# A nanobody against a Bacillales acyl-CoA thioester hydrolase

## The starting complex

The target was an acyl-CoA thioester hydrolase from Bacillales, possibly one domain of it, and the binder was a 118-residue nanobody.

Target sequence: MLTQASWFTHPLRVRYQETDQMGVVFHGNYVTWFEIGRTEWIRNAGYSYKEIEANGLLLPVVDLECRYILPARYDDMVIVCTRIGACTPVRVTFESQVRRVGKEEFEAGVFAGSDQLPGELLVEGGTKHVWVNASWQPARLNKVMPELFNLLLTK

Starting nanobody: QVQLVESGGGLVQPGGSLRLSCAASGFAAITIHFNWYRQVPGQGLEWVTSIVWPEPIDYADSVKGRFTVSRDNPKSTVSLQMNSLKPEDTGVYYCMALTDWPLKGRHWGQGTQVTVSS

Here is the predicted structure of the unmutated complex.
């Protein structure tokens, strides 16, 4: 039976520079955290963006959603949670969450492997991407890197 | 609760036709994009086609010219017309739906068996 993709988690301690004058994480920094999550997600799957780019593919973001529910604060322990959605030859989407966790979850906070995530939901959203070649024209992942394409369908 | 139900599979002779259907429910007033994948015996999951408006529809090379996907937005259904079927088309066909804002993962149906055999 095919099921939803599993969540991948990446622990992140909120740094002083990431906060703003209101004493919370500046809303734009969550976008950077989503990117960290996607980068570590693909690395955990056995690839790097550097390797993918060496094969002539780029993966620009074309759409972003970021819904702010509760703020993160300096020195909070958070997990950046990522799971894959769409995976067609030319498109991929990622769902993202940022959740505040305790020390035990933070220190064990590699990969939950389930449809449930620990902690308090702070931010949710995601990104849509297209595969393009070096000329910024759409490219079919299943032709250029078929093993990666099949991997993305199973994650 | 989100549900996808595929139907229309069955046994057909080579050269024959089948029409698969996938009905979606529980998505409320969210834009939905539909995809067809298949599991061929002894192989991994293969992408067949997708409807992601407003993008042009495209197909896997192995089915191009023989398969046509369409959707009925009022009924939240998608259909896959499969003509000139070959034994290589045998497999379990899965409908997969994606929401478009908010993104809430990917949702699979339970699949429908297509068997192309003499």
């Amino acid at each position: 039976m095919l099921t939803q993709a599993s969540w991948f988690t990446h622990p992140l301690r909120v740094r002083y520079q990431e906060t703003d004058q209101m004493g919370v994480v500046f809303h734009g920094n969550y976008v950077t955290w989503f990117e960290i999550g996607r980068t570590e997600w693909i690395r955990n799957a056995g690839y790097s963006y550097k390797e993918i780019e060496a094969n002539g593919l780029l993966l620009p973001v074309v759409d972003l959603e970021c819904r702010y529910i509760l703020p993160a604060r300096y020195d909070d322990m958070v997990i950046v949670c990522t799971r894959i959605g769409a995976c067609t030859p030319v498109r991929v989407t990622f769902e993202s969450q940022v959740r505040r966790v305790g020390k035990e979850e933070f220190e064990a906070g590699v990969f939950a492997g389930s449809d449930q995530l620990p902690g308090e939901l702070l931010v949710e959203g995601g990104t849509k991407h297209v595969w393009v070649n070096a000329s910024w024209q759409p490219a079919r992942l299943n032709k250029v890197m078929p093993e990666l394409f099949n991997l993305l369908l199973t994650k | 609760q989100v549900q996808l139900v595929e139907s229309g599979g069955g046994l057909v002779q080579p050269g024959g036709s089948l029409r698969l259907s996938c009905a979606a429910s529980g998505f409320a007033a969210i834009t939905i994009h539909f995809n067809w994948y298949r599991q061929v015996p002894g192989q991994g999951l293969e992408w067949v086609t997708s409807i992601v408006w407003p993008e042009p529809i495209d197909y896997a090379d192995s089915v191009k010219g023989r398969f046509t996907v369409s959707r009925d937005n009022p009924k939240s259904t998608v259909s896959l017309q499969m003509n000139s079927l070959k034994p290589e088309d045998t497999g379990v066909y899965y409908c997969m739906a994606l929401t478009d804002w908010p993104l809430k993962g990917r949702h699979w149906g339970q699949g429908t068996q297509v068997t192309v055999s003499s």

Every structure and effect on binding here is a model's estimate, presumably a reasonable one, and none was measured. Residues are numbered sequentially along each chain, not by an antibody scheme.

The binder's CDR3 lay across the target's strands, from Glu65 and Lys128 to Gly85 and Ala86. CDR2 met the target's Arg91 and Arg140. The framework also took part: its Tyr37 and Trp47 rested on the target's Leu153, Pro89 and Phe149, while its Leu45, Tyr94 and Trp108 gathered around the target's Leu2.

A script chose the changes. Each trial was built on and compared with the template, the best design so far, and only improvements were carried forward.

## CDR2 and CDR3 along the target's strands

Trial 1 made the CDR2 change Ser50Gly, and the complex was predicted to form far less readily. The serine had only grazed the target's Thr88, and the variant could not be placed reliably. So slight a contact does not explain the result, although glycine's flexibility may have loosened the binder's own structure.

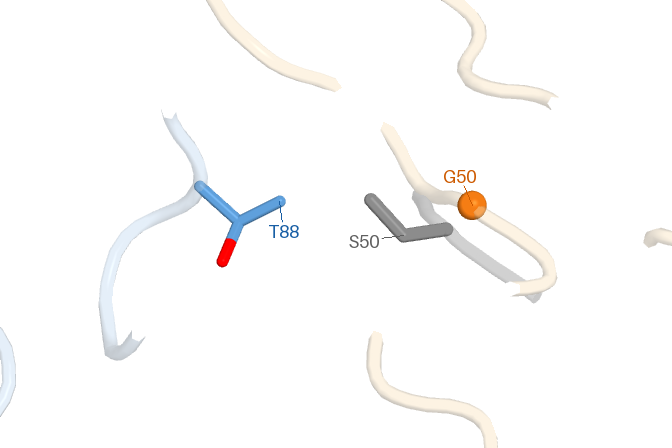
Ser50Gly beside the target's Thr88, with the old side chain in gray, the new one in orange and target residues in blue. Each close-up shows one of several predicted models, with close polar atoms joined by dashes; the text goes by what most predictions agree on, which may be fewer bonds.

Trial 2 modified CDR3 through Gly105Glu, and predicted affinity fell sharply. The glycine's backbone had hydrogen-bonded to the target's Glu95, and no dependable pose emerged after the change. Glutamate would add bulk and a negative charge next to an acidic residue, and either could have been the problem.

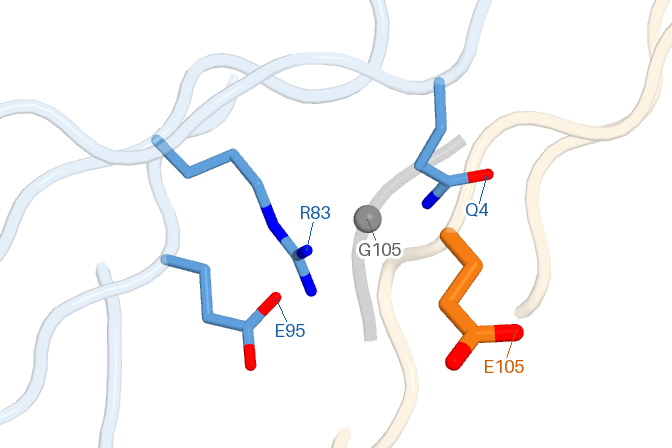
Gly105Glu with the target's Gln4, Arg83 and Glu95.

In trial 3, the Trp101Tyr/Gly105Ile variant's modelled binding badly underperformed the template. The tryptophan had spread over the target's Asp63, Leu64, Glu65, Gly126 and Lys128, and the variant's position was uncertain. Neither change was isolated, but isoleucine is uncharged, so crowding at binder position 105 was one explanation that could also cover the previous trial.

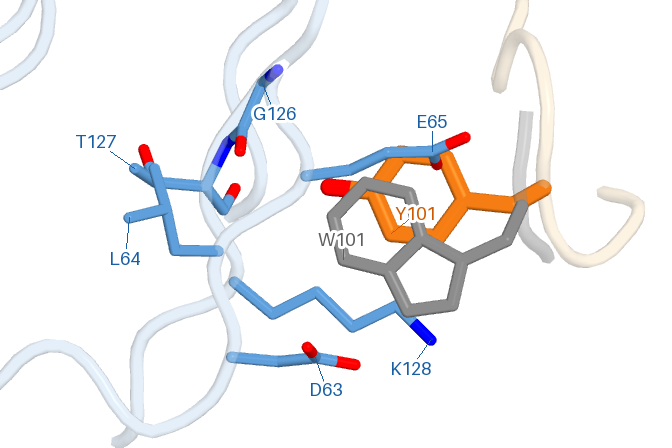
Trp101Tyr with the target's Asp63 to Glu65 and Gly126 to Lys128.

For trial 4, the calculations indicated that Glu55Gly/Leu103Trp strongly disfavored complex formation. The binder's Glu55 had packed against the target's Arg91 and formed a salt bridge with it, while its Leu103 had rested on the target's Gly126. The model found no convincing arrangement for the variant. Removing the charge pair, enlarging the leucine or both could have been responsible.

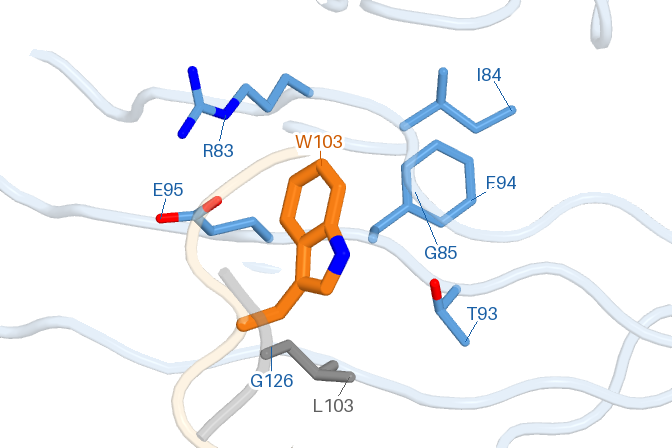
Leu103Trp with the target's Arg83 to Gly85, Thr93 to Glu95 and Gly126.

In trial 5, the Arg106Thr variant was predicted to perform far worse against the target than the template. This CDR3 arginine had packed on the target's Gly85 and hydrogen-bonded to the backbone of Gly85, Leu152 and Leu153, linking a strand to a helix. The variant had no well-defined pose. Threonine probably lacked the reach and hydrogen-bond donors to span that gap.

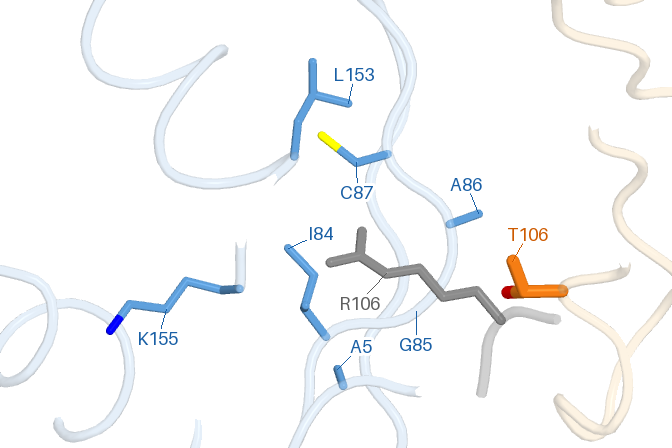
Arg106Thr with the target's Ile84 to Cys87, Leu153 and Lys155.

Predicted binding after Leu103Asn, in trial 6, was much weaker. The leucine had covered the target's Gly126, and with asparagine the binder could not be positioned with confidence. A glycine leaves a strand's surface exposed, and a nonpolar side chain may cover that patch better than an amide of similar size, which pays to shed its water.

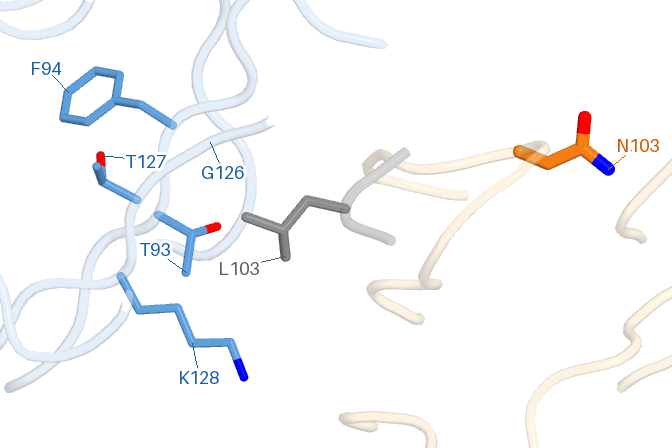
Leu103Asn, laid onto the earlier design's pose, with the target's Thr93, Phe94 and Gly126 to Lys128.

## Charged contacts and the CDR3 loop

With Glu55Phe, trial 7, the complex was expected to form less readily. The phenylalanine packed on the target's Val90 and Val130 in place of the glutamate's contact with Arg91. Elsewhere, the binder's Asp61 lost its salt bridge to the target's Arg140. The new hydrophobic contact apparently did not repay the lost charge pairs.

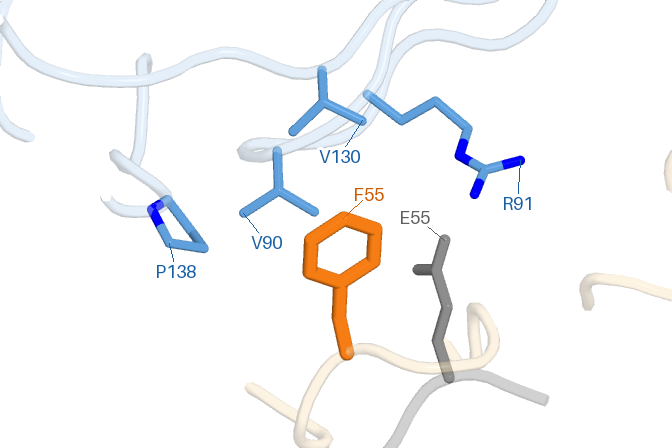
Glu55Phe with the target's Val90, Arg91, Val130 and Pro138.

Trial 8 introduced Asp100Met/Arg106Phe, and computed affinity dropped steeply. Methionine could not keep the aspartate's salt bridge with the target's Lys128, nor could a phenyl ring donate the arginine's hydrogen bonds to the target backbone. No trustworthy pose was found, and the two effects could not be separated.

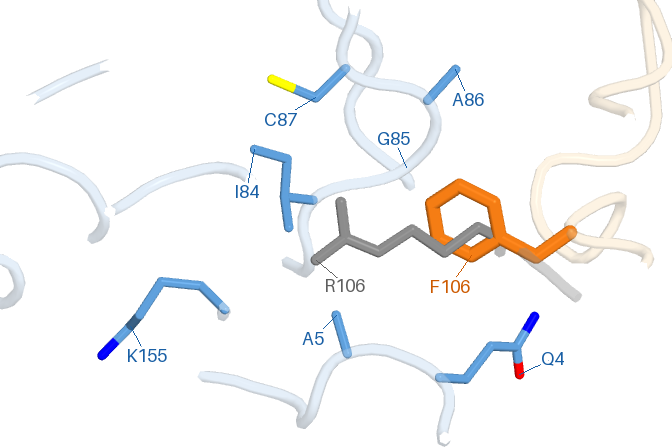
Arg106Phe with the target's Gln4, Ala5, Ile84 to Cys87 and Lys155.

In trial 9, Arg106Ala fell far short of the template in predicted binding, and the variant's placement was unresolved. Alanine is too small to be a likely source of clashes. The result therefore suggested that the arginine's own bonds to the target's Gly85, Leu152 and Leu153 were what these replacements lacked.

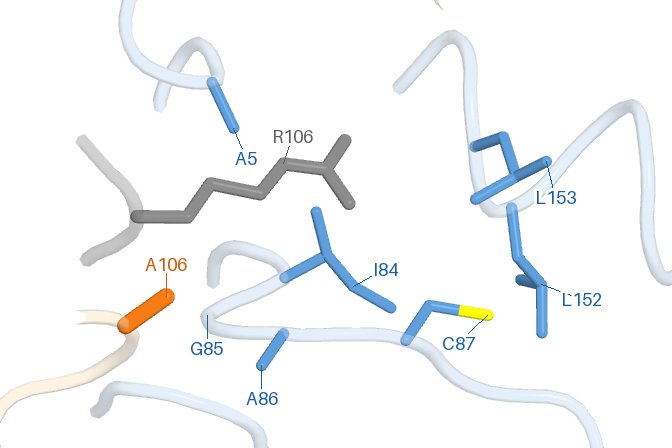
Arg106Ala with the target's Ile84 to Cys87, Leu152 and Leu153.

The calculations for trial 10 indicated that Pro102Asn weighed heavily against complex formation. The proline had merely brushed the target's Glu65, yet the variant settled into no clear pose. The contacts offer little explanation. Proline restricts the backbone, and it may have held CDR3 in a shape that presented its neighbors to the target.

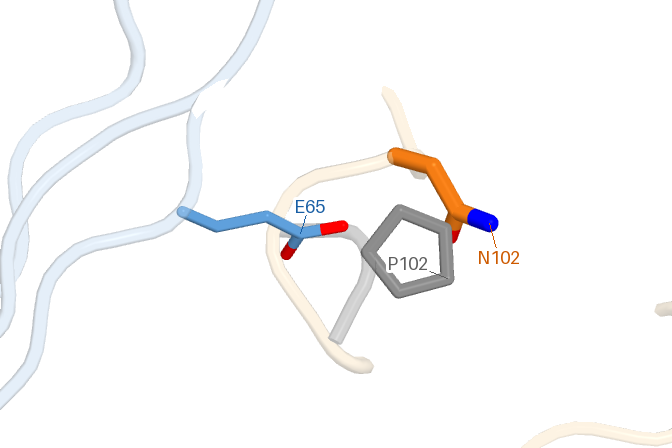
Pro102Asn beside the target's Glu65.

## Around the target's Arg140 and Glu65

In trial 11, the Asp58Asn/His107Asn variant was computed to do much worse than the template. The binder's Asp58 had formed a salt bridge with the target's Arg140, whereas its His107 had made only glancing contact with the target's Gln4. The variant could not be docked reliably. Neutralizing the aspartate was a plausible cause, but it was not tested alone.

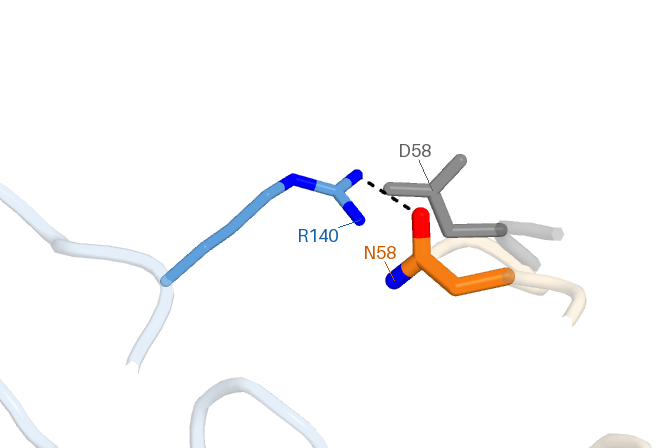
Asp58Asn beside the target's Arg140.

After Tyr59Gly/Trp101Tyr, in trial 12, predicted binding was far weaker. The binder's Tyr59 had hydrogen-bonded through its backbone to the target's Arg140, and its Trp101 had covered the strands around the target's Glu65. The variant's pose was indeterminate. Glycine could in principle keep a backbone bond but might loosen CDR2, and tyrosine at 101 again had a partner change that obscured its own effect.

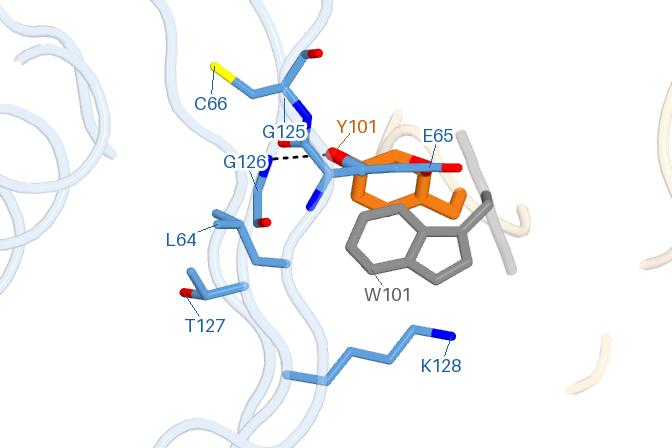
Trp101Tyr with the target's Leu64 to Cys66 and Gly125 to Lys128.

With Leu98Ile/Trp101Phe, trial 13, the complex was predicted to form more readily, and this variant became the template. The leucine had packed on the target's Gly85 and Ala86, while isoleucine kept only Ala86. Phenylalanine traded the tryptophan's broad footprint for packing on the target's Glu65 and a backbone hydrogen bond to it.

Elsewhere, the binder's Trp47 gained packing on the target's Thr88, and its Lys104 gained a salt bridge with the target's Glu95. The more compact pair may have let the binder seat better, though neither change could be credited separately.

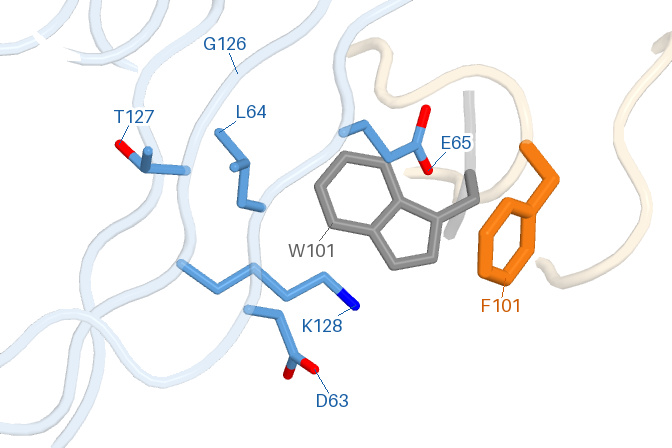
Trp101Phe with the target's Asp63 to Glu65 and Gly126 to Lys128.

Trial 14 altered the new template through Phe101Thr, and modelled affinity fell a long way. Threonine hydrogen-bonded to the target's Glu65 but lost the ring's packing, while the binder's Pro102 now lay against the target's Glu65 and Gly126.

Farther off, the binder's Trp47 left the target's Thr88, its Tyr59 and Asp61 lost their bonds to the target's Arg140, and its Lys64 came near the like-charged Lys143 of the target. The ring seemed to help set the position of the whole binder.

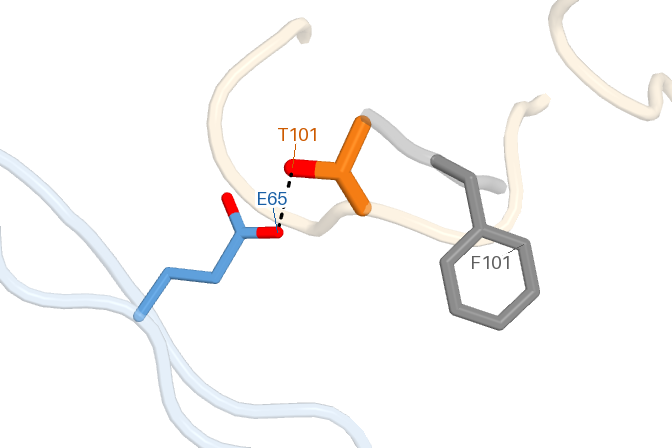
Phe101Thr beside the target's Glu65, with the old binder laid onto the new pose.

## CDR3 from the target's Lys128 to Ala86

In trial 15, the predicted binding of Asp100Glu/Gly105His lagged far behind the template. The aspartate had paired with the target's Lys128 while lying near the like-charged Glu65, and the glycine had lightly touched the target's Ile84, Gly85 and Glu95. No credible pose was obtained. Histidine may have crowded position 105, as suspected for earlier side chains, but lengthening the acid at 100 could also have contributed.

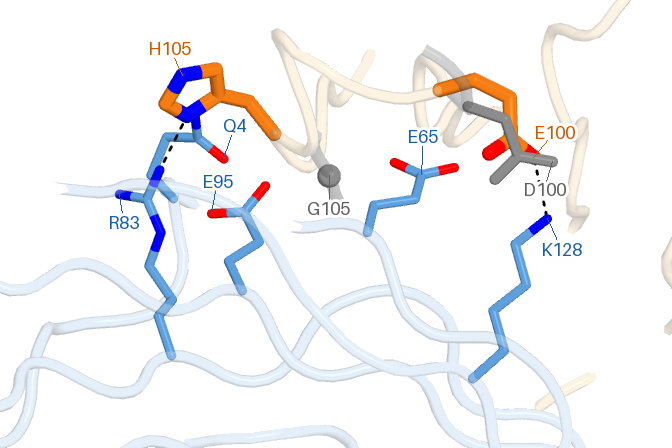
Asp100Glu/Gly105His with the target's Gln4, Glu65, Arg83, Glu95 and Lys128.

For trial 16, the calculations indicated that Ile98Val favored complex formation, and the change was carried into the template. Valine packed on the target's Ala86 just as isoleucine had, and the binder's Leu103 lost its packing on the target's Lys128. These contacts do not account for the gain. Possibly the smaller branched side chain fitted more easily against the strand.

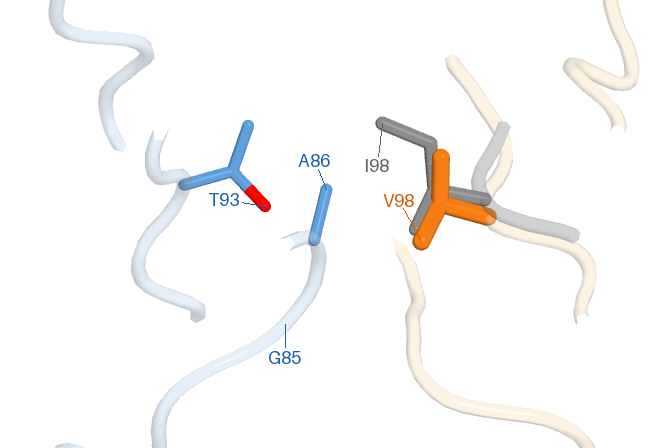
Ile98Val with the target's Gly85, Ala86 and Thr93.

In trial 17, the Leu103Trp variant was predicted to fare far worse than the template. The leucine had packed on the target's Glu65, Gly126 and Thr127, with a backbone hydrogen bond to Glu65. Tryptophan packed on the target's Glu95 instead, and the binder's Phe101 picked up the target's Arg67, Glu124 and Gly125. The large ring appeared to displace the loop. Taken with the asparagine result, this suggested a need for a nonpolar side chain of moderate size.

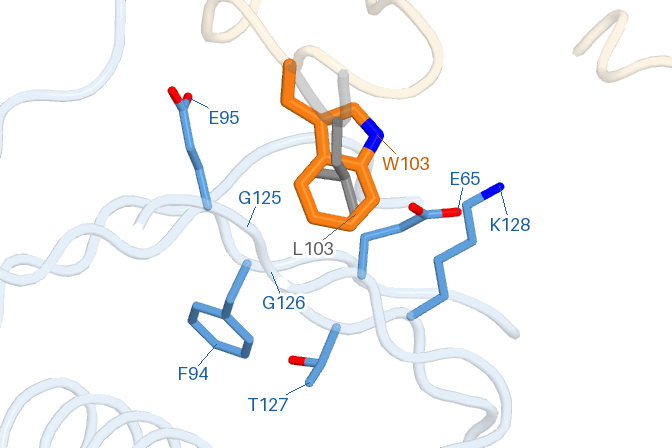
Leu103Trp with the target's Glu65, Phe94, Glu95 and Gly125 to Lys128.

## The resulting complex

The best design overall came from trial 16 and differed from the start by Leu98Val/Trp101Phe. It was predicted to bind far better than the starting nanobody, and its interface was modelled with confidence.

Final nanobody: QVQLVESGGGLVQPGGSLRLSCAASGFAAITIHFNWYRQVPGQGLEWVTSIVWPEPIDYADSVKGRFTVSRDNPKSTVSLQMNSLKPEDTGVYYCMAVTDFPLKGRHWGQGTQVTVSS

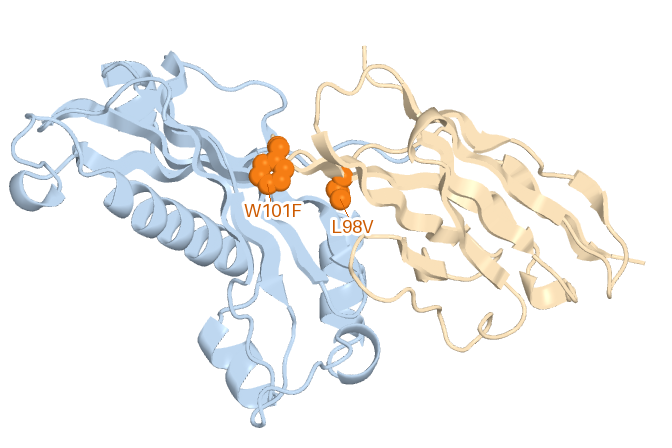
The whole final complex, with the target in pale blue, the binder in pale orange and the side chains that differ from the start as orange spheres.

## What this target wants from a binder

The predictions favored a CDR3 with compact hydrophobic side chains against the target's strands: valine at binder position 98 on Ala86, phenylalanine at 101 on Glu65, and leucine at 103 across Glu65, Gly126 and Thr127. They also favored keeping the binder's Arg106, with its long reach to the target backbone at Gly85, Leu152 and Leu153, along with its Pro102, Gly105 and Ser50, which may matter more for shape than for contact.

Complementary charges surrounded this core. The binder's Glu55, Asp58, Asp61 and Asp100 paired with the target's Arg91, Arg140, Lys143 and Lys128 respectively, and its Lys104 with the target's Glu95 and Glu124. Of these, only Glu55 was changed alone. The framework's Tyr37, Leu45, Trp47, Tyr94 and Trp108 supplied hydrophobic packing around the target's Leu2, Pro89, Phe149 and Leu153, but were never varied.

The predictions argued against replacing the binder's Arg106, adding a side chain at 105, putting a bulky or polar residue at 103, shrinking 101 to a small polar residue, or trading the acid at 55 for hydrophobic contact.